The target is a glyoxalase-like domain-containing protein from Pseudonocardia sulfidoxydans, possibly one domain of it: MGFGVQITVDAHDPGKLAEFWALALGYVVQPPPPGFDDWPTFLVSIGIPQDQHDRASALVDPDGAGPRLFFQKVPEDKTAKNRVHLDVNVGAGSDDRQAAARAHQATLEAAGATLLRVVDEPGGWCLVMQDPEGNEFCLQ

The starting design is a 70-residue minibinder: QISEEIADLIIFVISSVWYQVQQGPSPEQLKEWFERQMKAYGLEKKLSPELLKRFLKAFDRLIEVVEENQ

In silico complex, binder last:
Amino acid sequence: MGFGVQITVDAHDPGKLAEFWALALGYVVQPPPPGFDDWPTFLVSIGIPQDQHDRASALVDPDGAGPRLFFQKVPEDKTAKNRVHLDVNVGAGSDDRQAAARAHQATLEAAGATLLRVVDEPGGWCLVMQDPEGNEFCLQ
Amino acid sequence: QISEEIADLIIFVISSVWYQVQQGPSPEQLKEWFERQMKAYGLEKKLSPELLKRFLKAFDRLIEVVEENQ
């Protein structure tokens, strides 16, 4: 039996990066607690000033299967490639996995991703990408 | 007025409690987890009395949601 995991992503703009990753993974922004229409309303109710509402965001899998992603604001720039990255299995269940990955690539590039290279080796095929803040990930 | 560090800790803790409500922990487990965060981050000492009161009230409200739905 394994332990559950949460993934934390350091970001300059947590809300914007969370929106990108929601699109990339098919996740949704974590909804606010019952009784509140939105997170700003809840955060004000507990004393968090509005100018600090952009310091974090979070995503959940609407199907409940995948881990929560938590995005938190940091001042530091990325200076080297990430030592951990996500592999997005966009081609799972598709008749043509590479075509599915390429279609998703186009969607994500319109949202600010960049293609770095195509890997096509006997061990597998993937698109190596960067998100809008330069974090490496793969579409496969 | 609260510092960015305090805002970050409050947002992390409360959003994590709300997420955990959907994961099956009992009200007792959530209270124990919450108390551990309060101690680990020193939040009782870092928060003004008014902010602490609001924060604790928000946590109690989330626990009420769990108790009402169980």
């Amino acid at each position: 039996m394994g332990f559950g995991v949460q993934i934390t992503v350091d970001a300059h703009d947590p809300g914007k990066l969370a929106e990108f990753w929601a699109l990339a993974l098919g996740y949704v922004v974590q909804p606010p607690p019952p009784g509140f229409d939105d997170w700003p309303t809840f955060l004000v109710s507990i004393g968090i000033p509005q100018d600090q509402h952009d310091r974090a965001s979070a995503l959940v899998d609407p199907d409940g299967a995948g881990p929560r992603l938590f995005f938190q604001k940091v001042p530091e720039d990325k200076t080297a490639k990430n030592r951990v990255h996500l592999d997005v299995n966009v081609g799972a269940g598709s008749d043509d996995r590479q075509a599915a990955a390429r279609a998703h690539q186009a969607t994500l590039e319109a949202a600010g991703a960049t293609l770095l290279r195509v890997v096509d080796e006997p061990g597998g095929w993937c698109l190596v990408m960067q998100d809008p803040e330069g974090n490496e990930f793969c579409l496969q | 007025q609260i510092s960015e560090e305090i805002a970050d800790l409050i947002i992390f803790v409360i959003s994590s409690v709300w997420y955990q409500v959907q994961q099956g922990p009992s009200p007792e487990q959530l209270k124990e987890w919450f108390e551990r965060q309060m101690k680990a981050y020193g939040l009782e000492k870092k928060l003004s009395p008014e902010l602490l009161k609001r924060f604790l009230k928000a946590f109690d409200r989330l626990i009420e949601v769990v108790e009402e739905n169980q």

The site includes a proline-rich target loop (Q30 to P34), a helix bearing W39, F42, L43 and I46, a loop with I48, Q52 and R55, and a patch formed by V60, R68 and F70. The binder meets it mainly through its first helix, with help from its third. All structures and outcomes here come from computational predictions assessed at the interface, and none is measured.

## Trial 1: F12Y+L51M

What happens when binder F12, resting on target F70, and binder L51, against target G47, become tyrosine and methionine? The pair is predicted to be neutral and is not kept. Both new side chains retain their partners, as suits such conservative replacements, though binder A58 loses target I46.

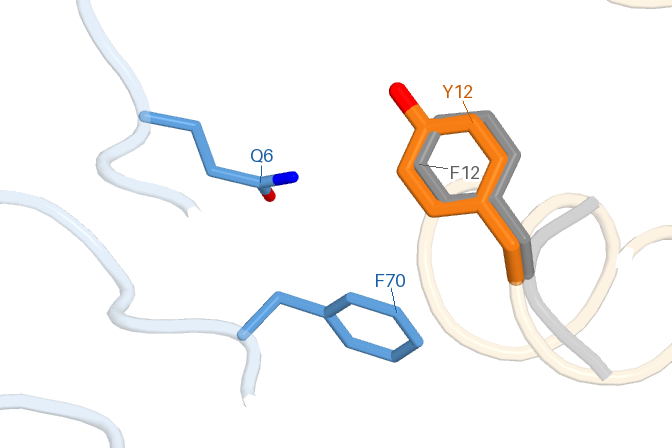
F12Y beside target Q6 and F70, with the old side chain gray, the new one orange and target residues blue. In every panel, a dashed line is a polar contact in that particular model; the description keeps to bonds found in a majority of the models.

## Trial 2: A7M+I11F

Binder A7 touches target Q52, and binder I11 touches target I48, so what does enlarging both do? The design comes out behind in the prediction, with no reliable placement on the target. Crowding is plausible, but neither replacement can be blamed individually.

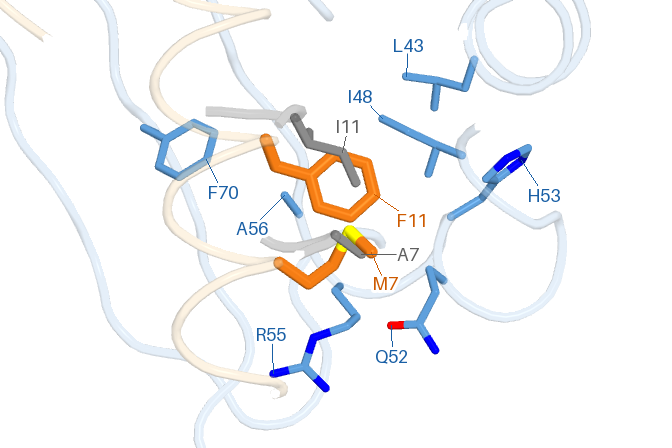
A7M and I11F near target L43, I48, Q52 and R55.

## Trial 3: Y19D

Can aspartate stand in for binder Y19, which lies against target V60 and R68? Predicted affinity is lower, and the binding mode becomes uncertain. Aspartate might pair with arginine, but it probably cannot cover the surface that the ring does.

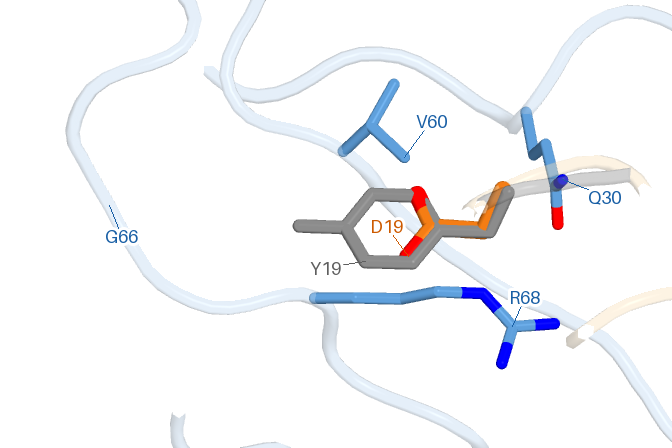
Y19D with target Q30, V60 and R68.

## Trial 4: L51Q

How does a polar side chain fare in place of binder L51, the neighbor of target G47? L51Q is favored by the calculation and becomes the best design so far. Q51 has no consistent target partner, while binder I2 loses target P49 and binder A58 loses target I46. These contacts do not explain the gain.

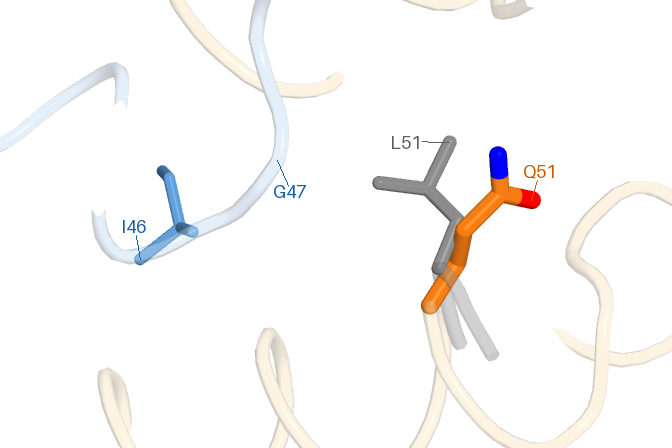
L51Q near target I46 and G47.

## Trial 5: W18Q

Binder W18 nestles against target Q30, P32, P33, P34 and W39 and hydrogen-bonds to the P31 backbone. What does glutamine do here? It is predicted to be deleterious, leaving no dependable bound arrangement. Glutamine can donate a hydrogen bond, but likely misses the broad aromatic face that proline rings stack against.

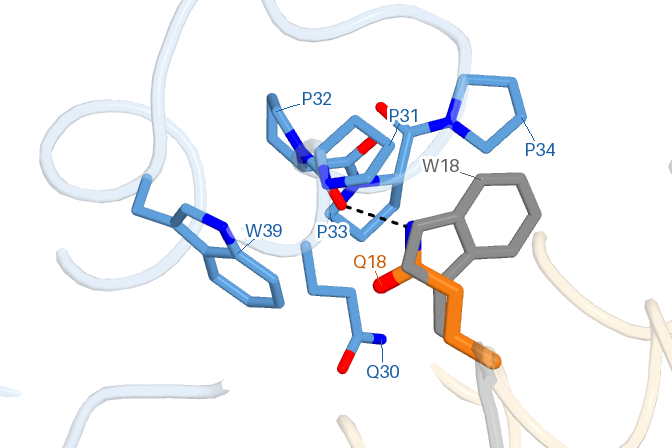
W18Q beside target Q30 to P34 and W39.

## Trial 6: I14F+W33F

What if phenylalanine replaces both binder I14, which contacts target F42, and binder W33, which has no regular target contact? Predicted affinity is higher, and both replacements are carried forward. F14 spans target P33 and F42, while binder F33 remains out of contact. Binder I2 regains target P49, but binder S15 and L62 lose target W39 and P33, respectively. A ring bridging loop and helix could explain the gain, although neither replacement is tested alone.

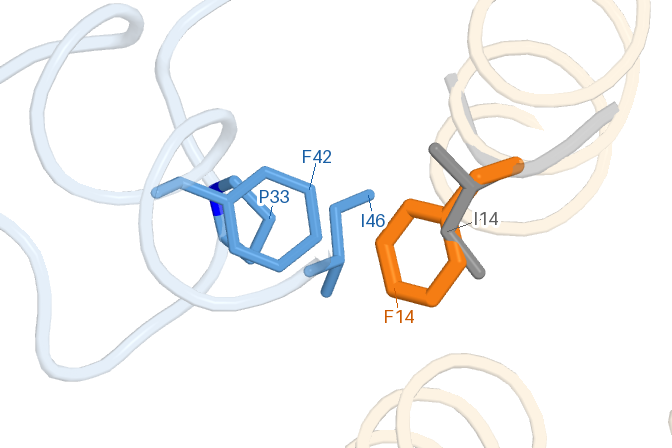
I14F with target P33, F42 and I46.

## Trial 7: A58M

Binder A58 sits against target F42, so what does a longer side chain bring? The prediction is essentially unchanged, and alanine stays. M58 reaches target F36 and I46 as well as F42, but the extra contact earns no clear advantage.

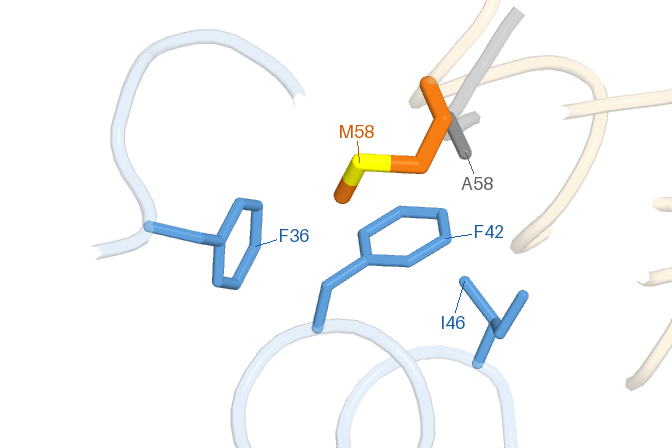
A58M with target F36, F42 and I46.

## Trial 8: A58T

And if that same binder alanine, next to target F42, becomes threonine? The design comes out far behind in the prediction. T58 touches target F42 and I46. Binder I10 and F14 also pick up I46, and target P33 passes from binder F14 to L62. Since the larger methionine is tolerated, threonine's polarity or its branching close to the helix backbone is a likelier problem than size.

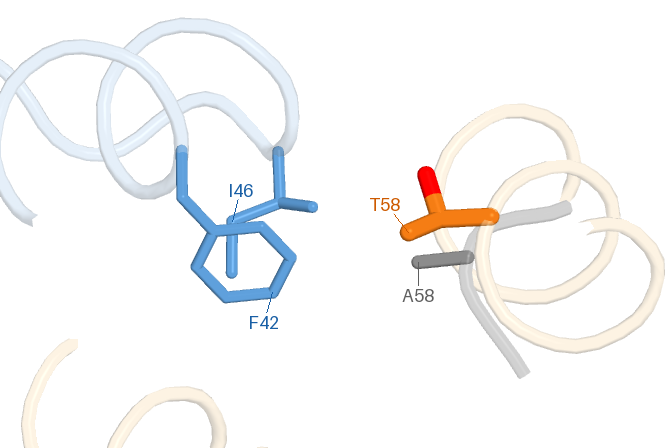
A58T with target F42 and I46.

## Trial 9: R54L

Binder R54 leans on target I46. How does leucine compare? It is predicted to be beneficial and joins the best design so far. L54 keeps the same partner, so the gain may come from facing isoleucine with a wholly nonpolar side chain instead of a charged one.

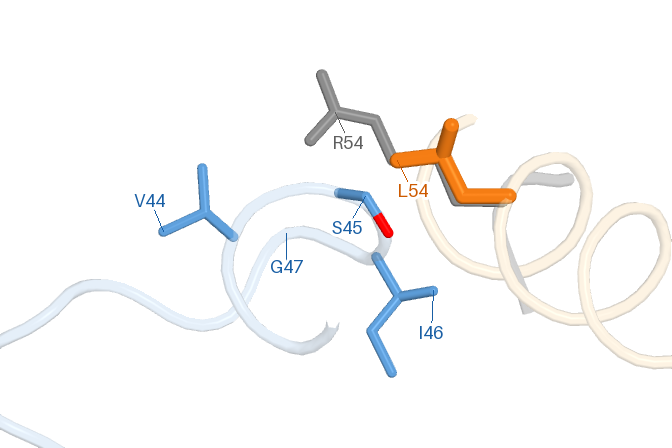
R54L beside target S45, I46 and G47.

## Trial 10: F12K

Can lysine take over from binder F12 against target F70? The calculation strongly disfavors it. K12 still touches F70 and adds a hydrogen bond to target Q72, which apparently cannot make up for the lost ring. The neutral trial containing F12Y also fits an aromatic preference.

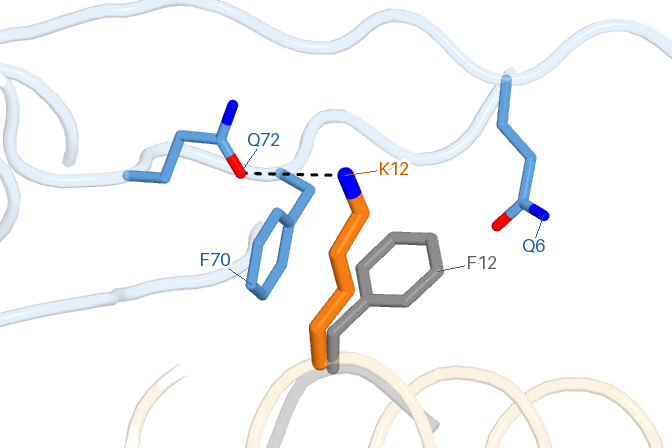
F12K with target Q6, F70 and Q72.

## Trial 11: A7L

Binder A7 now contacts target I48, so what does leucine make of this spot? Predicted affinity is much lower, and the binder has no convincing position on the target. A nonpolar match looks reasonable chemically, but there is probably too little room.

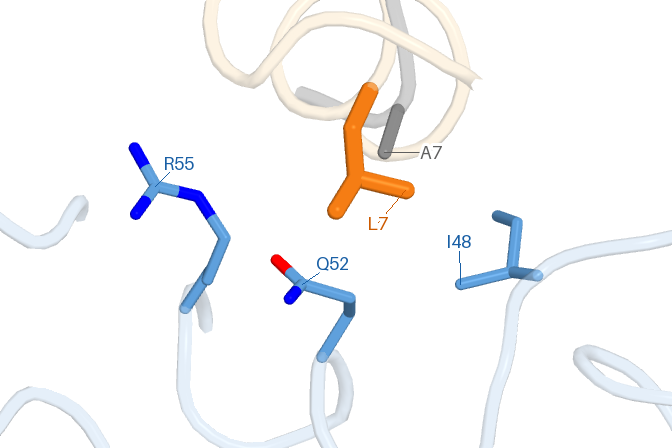
A7L near target I48, Q52 and R55.

## Trial 12: Q22M

Binder Q22 only grazes target Q30, P31 and V60. What follows when it becomes methionine? The replacement is predicted to be strongly deleterious. M22 settles more fully against Q30 and P31, so the contacts give no clear reason for the drop. A polar group may simply suit this edge of the interface.

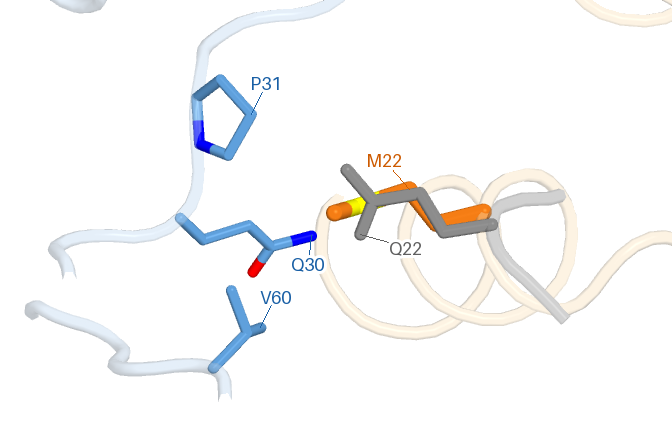
Q22M with target Q30, P31 and V60.

## Trial 13: A7Y+R61A

What comes of putting tyrosine at binder A7, beside target I48, and alanine at binder R61, which brushes target P34? The pair falls far behind in the prediction, and no trustworthy complex emerges. Bulk at position 7 is a suspect, given A7L, but the loss of R61 may contribute.

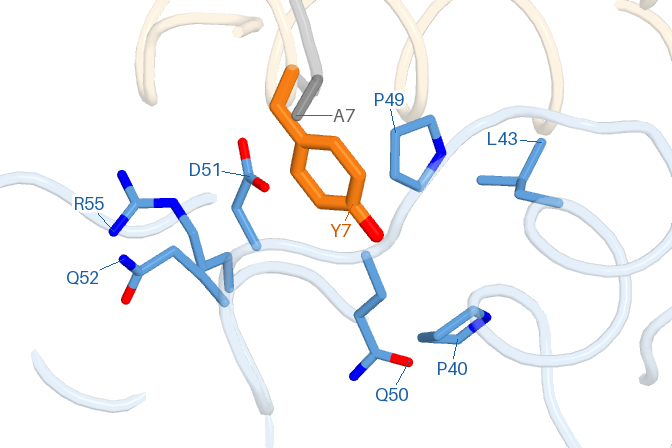
A7Y near target L43, P49, Q52 and R55.

## Trial 14: Y19T

How does threonine do in place of binder Y19 against target V60 and R68? Predicted affinity drops sharply. T19 touches R68 and hydrogen-bonds to it and to target Q30, but no longer reaches V60. Binder S16 loses its bond to R68, and binder A7 loses target I48. As with aspartate, a small polar group seems a poor substitute for the ring.

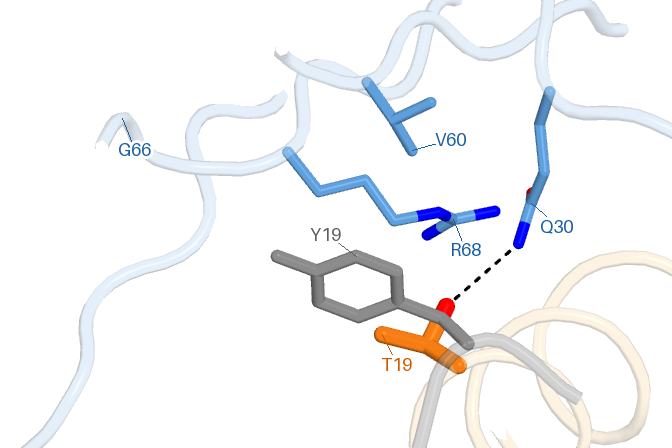
Y19T with target Q30, V60 and R68.

## Trial 15: S15Q

Binder S15 hydrogen-bonds to target R68 and makes a backbone hydrogen bond with target Q30. What does lengthening it to glutamine do? It is heavily disfavored by the calculation. Q15 keeps the R68 bond and reaches target F70, but the Q30 bond disappears. Binder A7, I11 and S16 lose target I48, L43 and R68, respectively, while binder I10 gains target I46. The longer side chain probably shifts the helix.

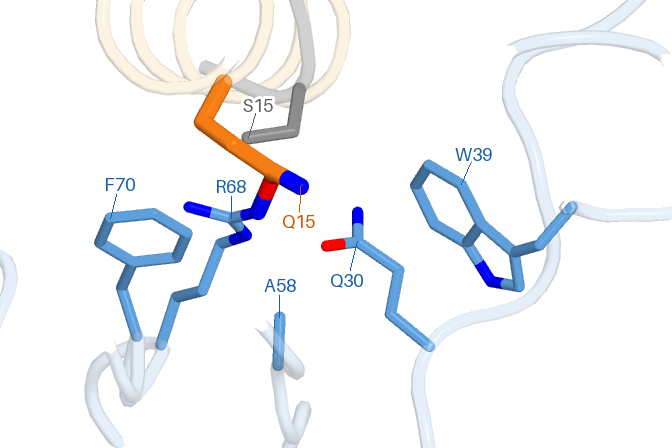
S15Q with target Q30, W39, R68 and F70.

## Trial 16: Y19R

Would arginine, long and flat at its tip, serve where binder Y19 meets target V60 and R68? Predicted affinity is far lower, and the docking is uncertain. Repulsion from R68 may play a part, but the missing aromatic ring is what all three replacements here share.

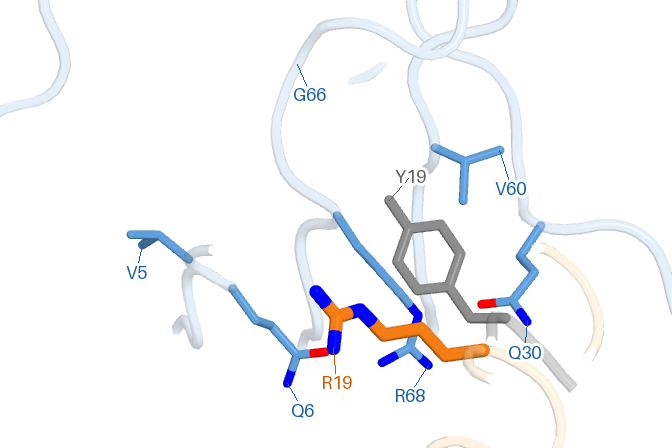
Y19R with target Q30, V60 and R68.

## Trial 17: S15G

What if binder S15, bonded to target Q30 and R68, shrinks to glycine? The change is predicted to be highly deleterious, with no well-defined complex. Glycine lacks the hydroxyl and tends to loosen helices. Taken with S15Q, this suggests a position that needs to be both small and polar.

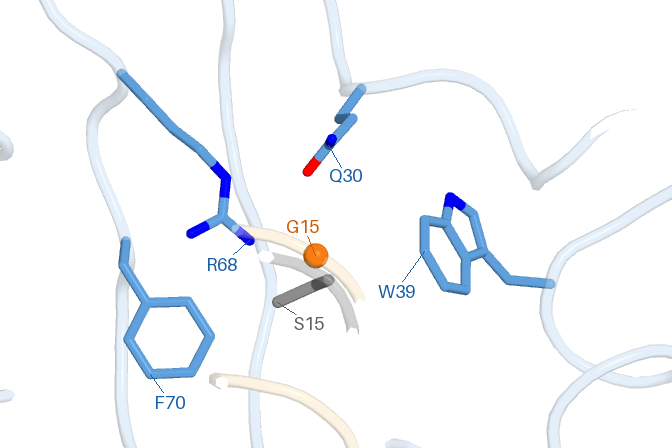
S15G with target Q30, W39 and R68.

## Trial 18: A7S

How does adding a hydroxyl to binder A7, next to target I48, turn out? The design comes out ahead in the prediction and becomes the best design so far. S7 trades the I48 contact for a hydrogen bond to target Q52. Serine seems to gain a polar partner without the bulk of methionine, leucine or tyrosine.

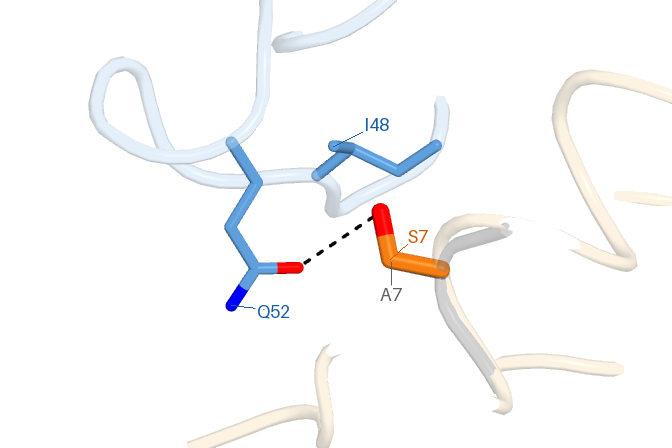
A7S with target I48 and Q52.

## Trial 19: E4V

Binder E4 lies along target R55 and forms a salt bridge with it. What does valine do instead? It is disfavored by the calculation and is not kept. V4 touches target Q52 and R55, but this probably does not repay the lost charge pair.

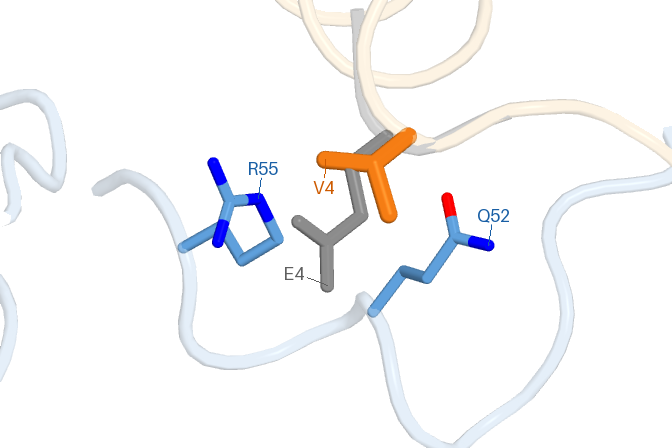
E4V with target Q52 and R55.

## The final design

The best design overall carries A7S+I14F+W33F+L51Q+R54L. It comes out far ahead of the start in the prediction, with a confidently modelled interface.

Its sequence is: QISEEISDLIIFVFSSVWYQVQQGPSPEQLKEFFERQMKAYGLEKKLSPEQLKLFLKAFDRLIEVVEENQ

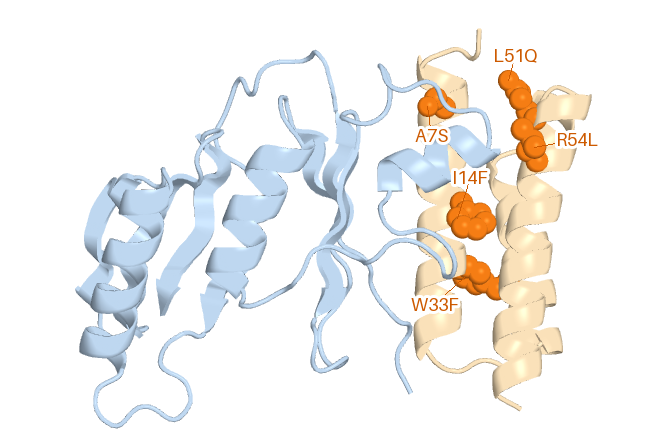
The final complex, with the target pale blue, the binder pale orange and side chains that differ from the start as orange spheres.

## What this target wants

The predictions favor aromatic side chains along the binder's first helix: W18 against the target's proline-rich loop and W39, Y19 over target V60 and R68, and a ring at position 12 against target F70. Binder F14, between target P33 and F42, is favored together with W33F.

Among these rings, the predictions favor serine at binder position 15, bonded to target R68, and at position 7, bonded to target Q52. They also favor an acid at position 4, which joins binder D8 in pairing with target R55. On the third helix, leucine at 54 suits target I46, alanine or methionine at 58 suits target F42, and glutamine is preferred at 51 despite lacking a steady partner.

The calculations argue against bulk at binder position 7, glutamine or glycine at 15, methionine at 22, threonine at 58, and trading the rings at 12, 18 or 19 for polar or charged groups. An added contact or hydrogen bond is no guarantee of higher predicted affinity, especially when it costs an aromatic ring.